# Worked Example: Redesigning an Antibody Fv against the DUF7344 Domain-Containing Protein

The target is the DUF7344 domain-containing protein from *Haladaptatus*.

Target sequence: MFEILAEPRRRFVLSHLHERSKPIAIADLIREISADQHELAKNEVPEGMLKQETITFHHCHLPKLEGANLVTINADRNTVMATETLQSIEQFLAIAAEIEQ

The binder is an antibody Fv with a heavy chain (HC) and a light chain (LC), each numbered sequentially from its first residue.

Starting binder sequence: VH: EVQLQESGPSLVKPSQTLSLTCSVTGDPKSILYLSWIRKFPGNKLEYMGYIDSQGNTIYHPSLKSRISITRDTSKNQYYLQLNSVTTEDTATYYCASEDDDVWGAGTTVTVSS VL: DIVLTQSPATLSVTPGDSVSLSCRASQSVSSSLHWYQQKSHESPRLLIKYADTRLSGIPSRFSGSGSGTDFTLSINSVETEDFGMYFCQQDRRKQDTFGGGTKLEIK

The predicted pose of the binder on its target:
Amino acid sequence: MFEILAEPRRRFVLSHLHERSKPIAIADLIREISADQHELAKNEVPEGMLKQETITFHHCHLPKLEGANLVTINADRNTVMATETLQSIEQFLAIAAEIEQ
Amino acid sequence: EVQLQESGPSLVKPSQTLSLTCSVTGDPKSILYLSWIRKFPGNKLEYMGYIDSQGNTIYHPSLKSRISITRDTSKNQYYLQLNSVTTEDTATYYCASEDDDVWGAGTTVTVSS
Amino acid sequence: DIVLTQSPATLSVTPGDSVSLSCRASQSVSSSLHWYQQKSHESPRLLIKYADTRLSGIPSRFSGSGSGTDFTLSINSVETEDFGMYFCQQDRRKQDTFGGGTKLEIK
Repeated sequence: MFEILAEPRRRFVLSHLHERSKPIAIADLIREISADQHELAKNEVPEGMLKQETITFHHCHLPKLEGANLVTINADRNTVMATETLQSIEQFLAIAAEIEQ
Repeated sequence: EVQLQESGPSLVKPSQTLSLTCSVTGDPKSILYLSWIRKFPGNKLEYMGYIDSQGNTIYHPSLKSRISITRDTSKNQYYLQLNSVTTEDTATYYCASEDDDVWGAGTTVTVSS
Repeated sequence: DIVLTQSPATLSVTPGDSVSLSCRASQSVSSSLHWYQQKSHESPRLLIKYADTRLSGIPSRFSGSGSGTDFTLSINSVETEDFGMYFCQQDRRKQDTFGGGTKLEIK
């Protein structure tokens, strides 16, 4: 768990997928994450950077998230969505923050 | 390539159940989830709910007690049932496959005695 | 529920004018904001997904921008075929919601 969350790109994935009930295209998600991570507008993400991020996501980040049962990948549609595990984790953290006060 | 068409009654009496069918032609296996949306007089849209390829459903909370979305994969049809209708359920009803960006033509239902 | 407030309610313009339509969310939807066009007696048509990504086949005069709570659909040099209703939609949360719409009409 903490190794999964140590990487900012994986935290951005979890944040983008939190509370979505529908799949998102992997290419759209990668562009969103790349823009957020580098504090750029989506149309300002250099294509070379996007190509490099795409390789890293397909070979590292998405497999790790899938292996931890945080996302489900549909290879035929090139889509990804959150699992119930991911949704429960984010809801628990939000509830815990409110109770602490 | 995927095409959707709504069908059902154009007039339903208050307190009855509204039943609509969405028929799918083209490549029905391409549908990951099928949604129902309605447009009220005055051009307000409401997302009613959906059914996914596994048969799981998500419904708008205000409709949850009286809505049912089902499917028949052998007929390539999806169904909407809305129980205990009132005149406020008068709307144009659409089925849509958002993954394919495809909408049916819509069917107008009037709830009136 | 996330409320989407569209403004103005009506835009009256002459073909060739450039316009901007606003959609404001009651809480952040990040970039999960989509724009639809609906002409009279037609089904809604998706124009822009994820705030700024134009769908294939949509003319380049349509563009979207924004993130968080403030979003804009821009139409550069309106054509006669563009008149109709425009809706924003969010799907950041389970309960998808639509804005109240903006009517684009000929002056």

Every structure and every verdict on binding below was computed from a modelled interface, not measured in the laboratory.

## Step 1: HC I31N and HC D99V

If the starting binder was edited by I31N and D99V together, it was predicted to bind the target more strongly. I31, in CDR-H1, had only grazed the target's R77, and N31 made no steady contact. D99, in CDR-H3, had formed a salt bridge with R77; V99 gave that up and packed against the target's T79 instead. A likely reason is that a small nonpolar side chain suited this spot, while the neighbouring HC D100 still paired with R77. The two mutations were made together, so their shares cannot be separated. Both were carried forward into the parent sequence.

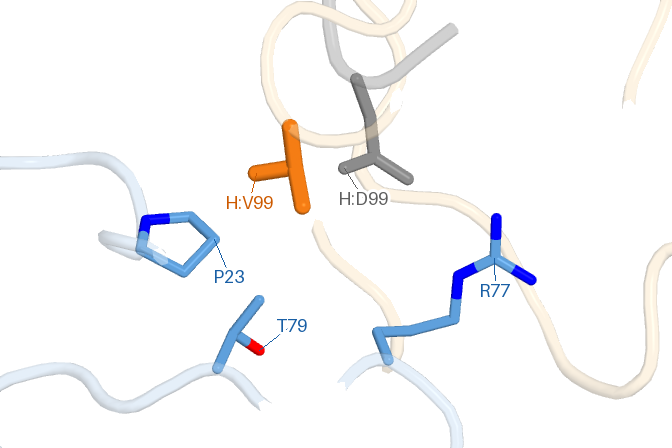
HC D99V, with the old side chain in gray, the new one in orange and target residues P23, R77 and T79 in blue. Each close-up shows one of several predicted models, with close polar atoms joined by dashes; the text follows the consensus of the predictions, so the two can differ.

## Step 2: HC I58D

The I58D variant was a drop, predicted to bind the target worse than the parent sequence. I58 sits in CDR-H2, where its nonpolar side chain had packed against the target's S21. D58 made no steady contact. Nearby, HC Y47 lost its packing on the target's K22 and LC K94 lost a backbone hydrogen bond to S21, while LC D91 gained packing on K22. The result is consistent with a small, charged side chain being unable to replace the nonpolar contact of isoleucine. The mutation was discarded.

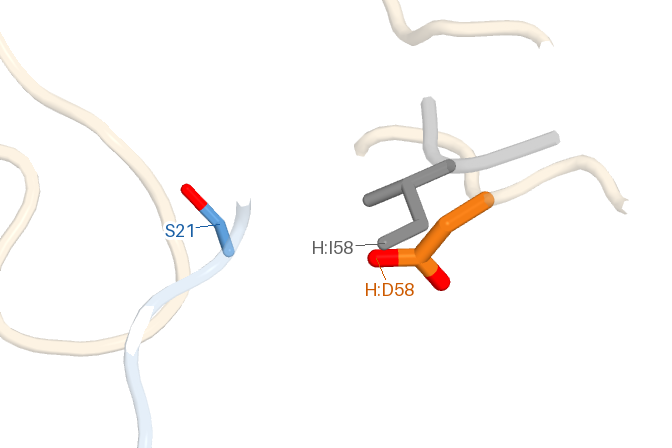
HC I58D, shown beside target residue S21.

## Step 3: LC R93N

Benchmarked against the parent sequence, the R93N variant was ranked lower for predicted binding. R93 lies in CDR-L3, and its positive charge had formed a salt bridge with the target's E19. The model could not place N93 with any confidence, so its new contacts are unknown. One loss is certain, though: asparagine is neutral and cannot form a salt bridge with E19, which probably accounts for the weaker prediction. R93 was kept.

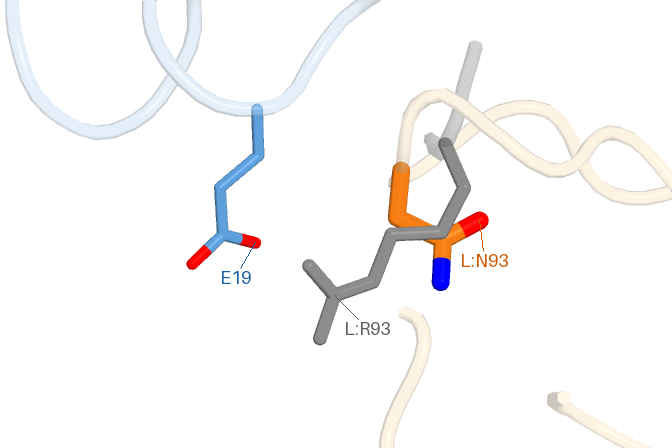
LC R93N, shown beside target residue E19.

## Step 4: LC K49N

K49N in the light chain was expected to lower affinity for the target. K49 is a framework residue just before CDR-L2, and it had both packed on the target's D28 and formed a salt bridge with it. N49 still reached D28 through a hydrogen bond, but the packing and the charge pairing were gone. The comparison suggests that a neutral hydrogen bond was a poor substitute for a full positive charge facing an acidic residue. The parent sequence stayed as it was.

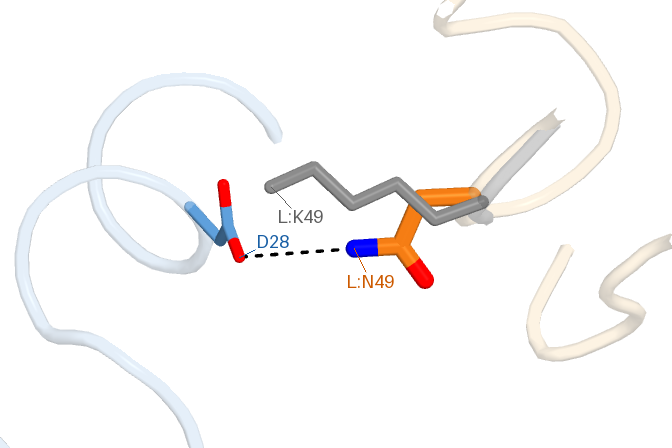
LC K49N, shown beside target residue D28.

## Step 5: HC K29E and LC K49H

K29E and K49H, introduced together within the binding region, were predicted to disfavor binding strongly. K29, in CDR-H1, had only brushed the target's D76, whereas K49 had held D28 by packing and a salt bridge. Neither E29 nor H49 could be placed confidently by the model. Losing lysine at LC 49 would fit the previous step, and reversing the charge near D76 may also have hurt, but the pair does not show how much each contributed. Both mutations were discarded.

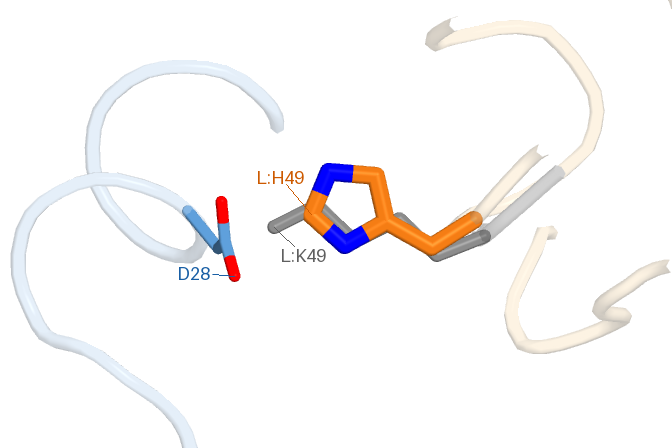
LC K49H, shown beside target residue D28.

## Step 6: HC Y33F

If the parent sequence was edited by Y33F, it was predicted to bind the target about as strongly as before. Y33, in CDR-H1, had packed on the target's P23 and R77 and formed a hydrogen bond with N74. F33 kept only the packing on P23. Elsewhere, HC K29 gained packing on D76, and LC K94 lost its backbone hydrogen bond to S21. Phenylalanine is tyrosine without the hydroxyl group, so the result suggests that this hydroxyl was not essential while the aromatic ring remained. With no predicted gain, Y33 was retained.

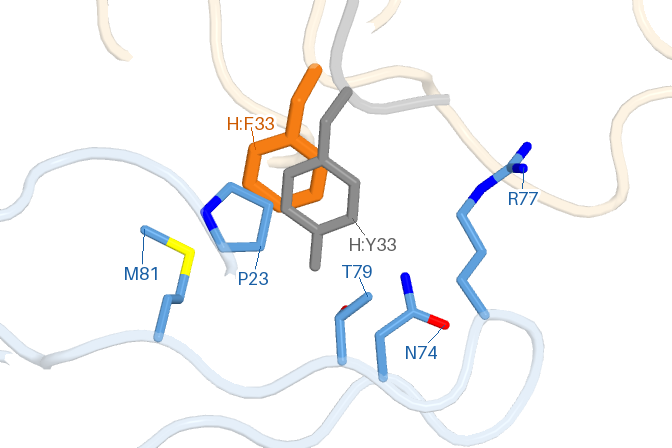
HC Y33F, shown with target residues P23, N74, R77, T79 and M81.

## Step 7: LC T53V

The T53V variant was a keeper, predicted to bind the target better than the parent sequence. T53 lies in CDR-L2 and had made only marginal contact with the target's K42. V53 packed on both R31 and K42. Although these residues are charged, their long side chains include nonpolar stretches, which valine probably suits better than the more polar threonine. HC K29 also gained packing on D76. HC Y47 lost its packing on K22 and LC K94 its backbone hydrogen bond to S21, the same losses seen with I58D, so those losses alone did not decide an outcome. T53V was carried forward.

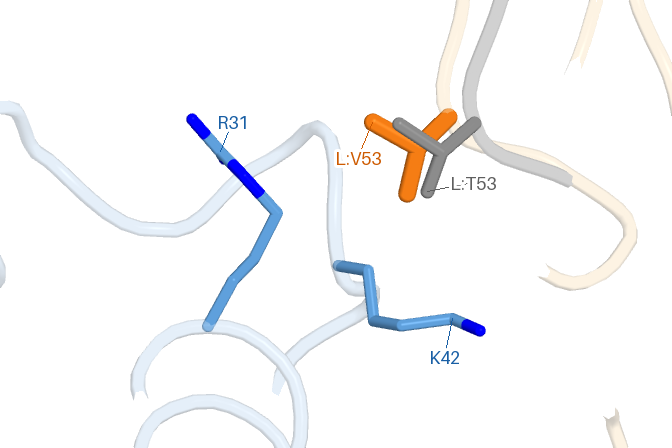
LC T53V, shown with target residues R31 and K42.

## Step 8: LC S32D

Benchmarked against the parent sequence, the S32D variant was ranked higher for predicted binding. S32, in CDR-L1, had formed a hydrogen bond with the target's R20. D32 replaced it with a salt bridge. There were costs: D32 sat close to the like-charged E32 of the target, LC S31 lost its hydrogen bond to E32, and LC D91 lost its own salt bridge with R20. The likely inference is that pairing an acid at this position with R20 outweighed the nearby repulsion. S32D was carried forward.

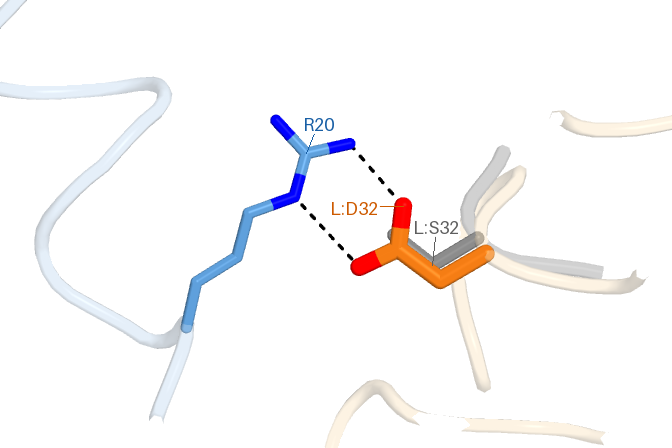
LC S32D, shown beside target residue R20.

## Step 9: HC D100K and LC D52E

D100K and D52E together in the binder were expected to lower affinity for the target. D100, in CDR-H3, had formed a salt bridge with the target's R77; K100 lost it and lay near the like-charged K22. D52, in CDR-L2, had packed on K42 and formed a salt bridge with it; E52 kept the packing but bonded to K42's backbone instead. HC E98 also lost its salt bridge with K22, while LC S31 gained a hydrogen bond to K42. Placing a positive charge in a basic area is a plausible cause, but the paired design leaves the effect of D52E unresolved. Neither mutation was kept.

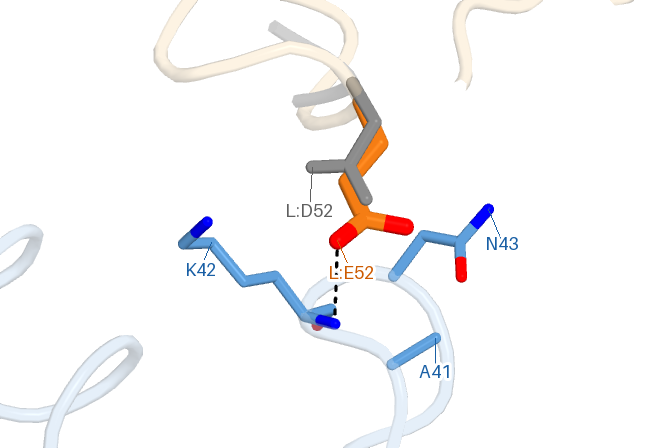
LC D52E, shown with target residues A41, K42 and N43.

## Step 10: HC Y33W

Y33W within the binding region had a neutral predicted influence on binding. In this parent sequence, Y33 in CDR-H1 packed on the target's P23. The larger W33 kept that contact and added packing on K22 and M81. The extra contacts brought no predicted benefit, and the model does not show why. As with Y33F, one aromatic residue stood in for another without a clear change. Y33 was retained.

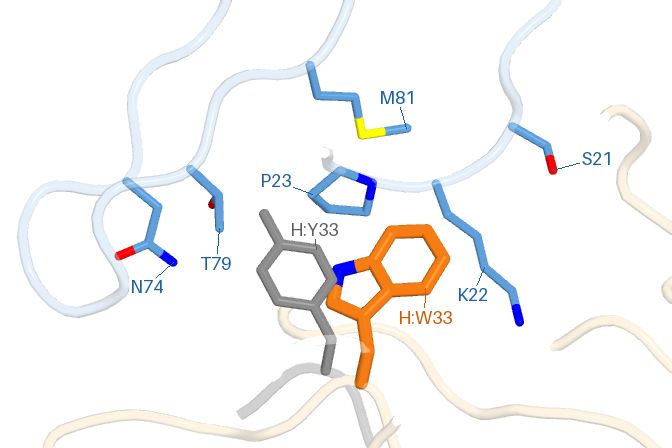
HC Y33W, shown with target residues S21, K22, P23, N74, T79 and M81.

## Step 11: HC D101F

If the parent sequence was edited by D101F, it was predicted to bind the target more strongly. D101, near the end of CDR-H3, had made no steady contact, and F101 only grazed the target's D28. The clearer changes were elsewhere: HC D27 formed a salt bridge with R77, HC E98 gained packing on K22, and LC S31 formed a hydrogen bond with E32. The residue's own contacts therefore do not explain the improvement, and whether it caused the other changes is uncertain. D101F was carried forward.

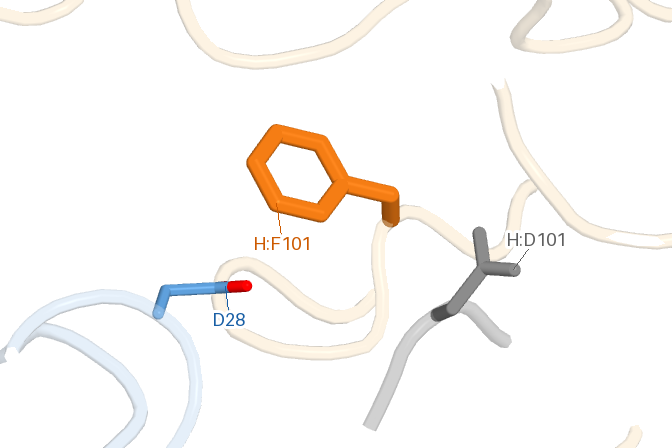
HC D101F, shown beside target residue D28.

## Step 12: HC Y33W and HC S53D

The variant combining Y33W and S53D showed no gain and no loss in predicted binding. By now Y33 packed on the target's P23, R77 and T79 and formed hydrogen bonds with N74 and T79. W33 exchanged these for packing on K22, P23 and M81. S53, in CDR-H2, had scarcely met N74, and D53 did no more. HC P28 gained a backbone hydrogen bond to R77, while HC D27 lost its salt bridge with the same residue. The gains and losses may have offset one another. Neither mutation was kept.

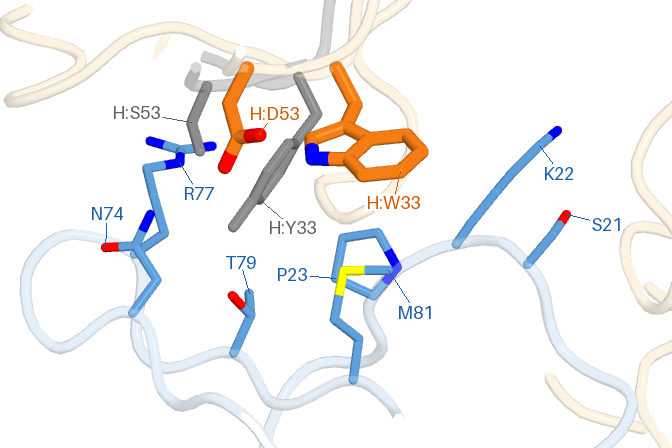
HC Y33W and HC S53D, shown with target residues S21, K22, P23, N74, R77, T79 and M81.

## Step 13: LC K49L

Benchmarked against the parent sequence, the K49L variant was ranked far lower for predicted binding. K49 had again packed on the target's D28 and formed a salt bridge with it. L49 had no confident placement in the model. Leucine is a sizeable side chain but carries no charge, so the likely problem was the loss of the positive partner for D28. K49 was retained.

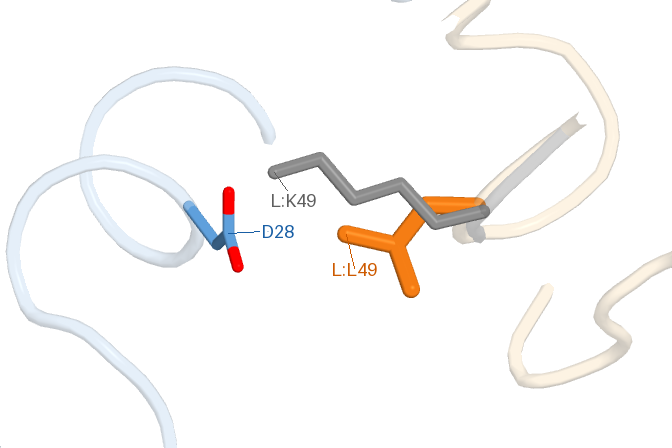
LC K49L, shown beside target residue D28.

## Step 14: HC Y33V and HC F101N

Y33V and F101N together in the binder were expected to lower affinity for the target by a large margin. Y33 had packed on P23, R77 and T79 and bonded to N74 and T79; V33 kept only the packing on P23. F101 had just grazed D28, and N101 made no steady contact. Also lost were HC E98's packing on K22 and LC R92's hydrogen bond to the backbone of H18. New contacts from HC K29 to D76, and from LC S31 and LC Y50 to K42, did not rescue the prediction. Loss of the aromatic ring at HC 33 may have mattered, but reversing the earlier change at HC 101 could have contributed too. Both mutations were discarded.

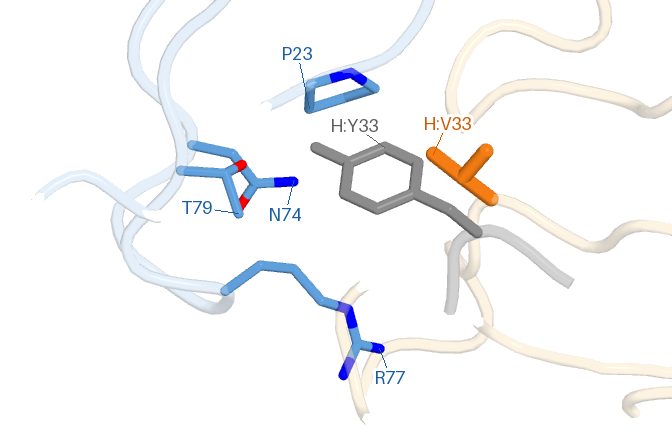
HC Y33V, shown with target residues P23, N74, R77 and T79.

## Step 15: LC Y50D and LC V53Q

Y50D and V53Q, both within CDR-L2, were together predicted to disfavor binding strongly. Y50 had packed on the target's I24 and D28, with a backbone hydrogen bond to K42. D50 kept the backbone bond but lost the packing and brought a negative charge near D28 and E32. V53 had packed on R31 and K42, while Q53 only skimmed R31, K42 and N43. HC D27 lost its salt bridge with R77, and LC K49 its packing on D28. Charge repulsion around D50 is a reasonable suspect, though the contributions cannot be divided. Neither mutation was kept.

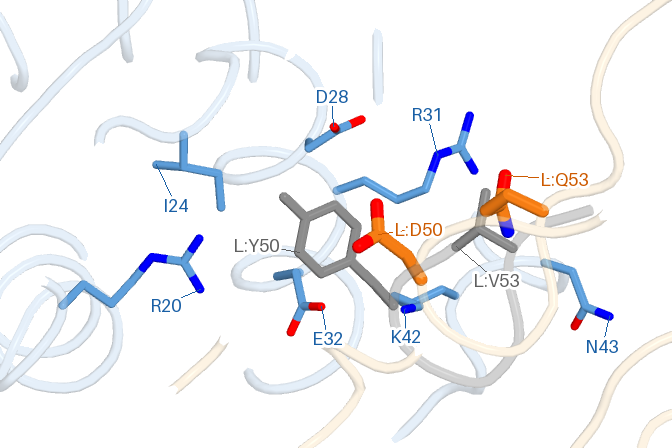
LC Y50D and LC V53Q, shown with target residues R20, I24, D28, R31, E32, K42 and N43.

## The Final Design

The best design was the one reached with D101F. It carried HC I31N, D99V and D101F with LC T53V and S32D, and it was predicted to bind far better than the starting binder.

Final binder sequence: VH: EVQLQESGPSLVKPSQTLSLTCSVTGDPKSNLYLSWIRKFPGNKLEYMGYIDSQGNTIYHPSLKSRISITRDTSKNQYYLQLNSVTTEDTATYYCASEVDFVWGAGTTVTVSS VL: DIVLTQSPATLSVTPGDSVSLSCRASQSVSSDLHWYQQKSHESPRLLIKYADVRLSGIPSRFSGSGSGTDFTLSINSVETEDFGMYFCQQDRRKQDTFGGGTKLEIK

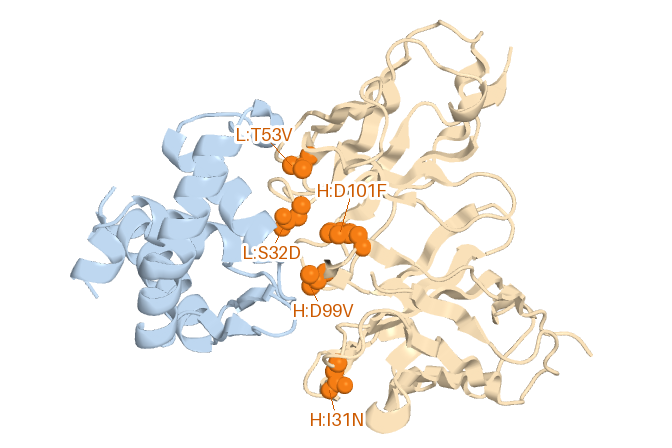
The whole final complex, with the target in pale blue, the binder in pale orange and the side chains that differ from the start as orange spheres.

## What This Target Wants from a Binder

The predictions favor matching charge to a mixed surface. Facing the target's acidic residues, LC 49 calls for lysine: asparagine and leucine each lowered predicted binding, and histidine did so within a pair. LC R93 likewise suits E19. Facing the basic residues, an acid at LC 32 suits R20, even with E32 nearby. HC D100 is best left acidic opposite R77, and LC D52 is best left alone opposite K42, although those two were tested only together.

Between the charges, the predictions favor nonpolar or aromatic contacts. HC 33 accepts tyrosine, phenylalanine or tryptophan about equally; valine fared badly, but only alongside another mutation. HC 58 favors isoleucine over aspartate, and LC 53 favors valine over threonine. Valine at HC 99 and phenylalanine at HC 101 also belong to the best design, though the first arrived with I31N and the second has no clear explanation in its own contacts.

The changes to avoid are neutral replacements for LC K49 or R93, an acid at HC 58 and, more tentatively, an acid at LC 50 near D28 and E32. More contacts did not always mean a better prediction, so a new side chain is best judged by whether its chemistry fits its neighbours.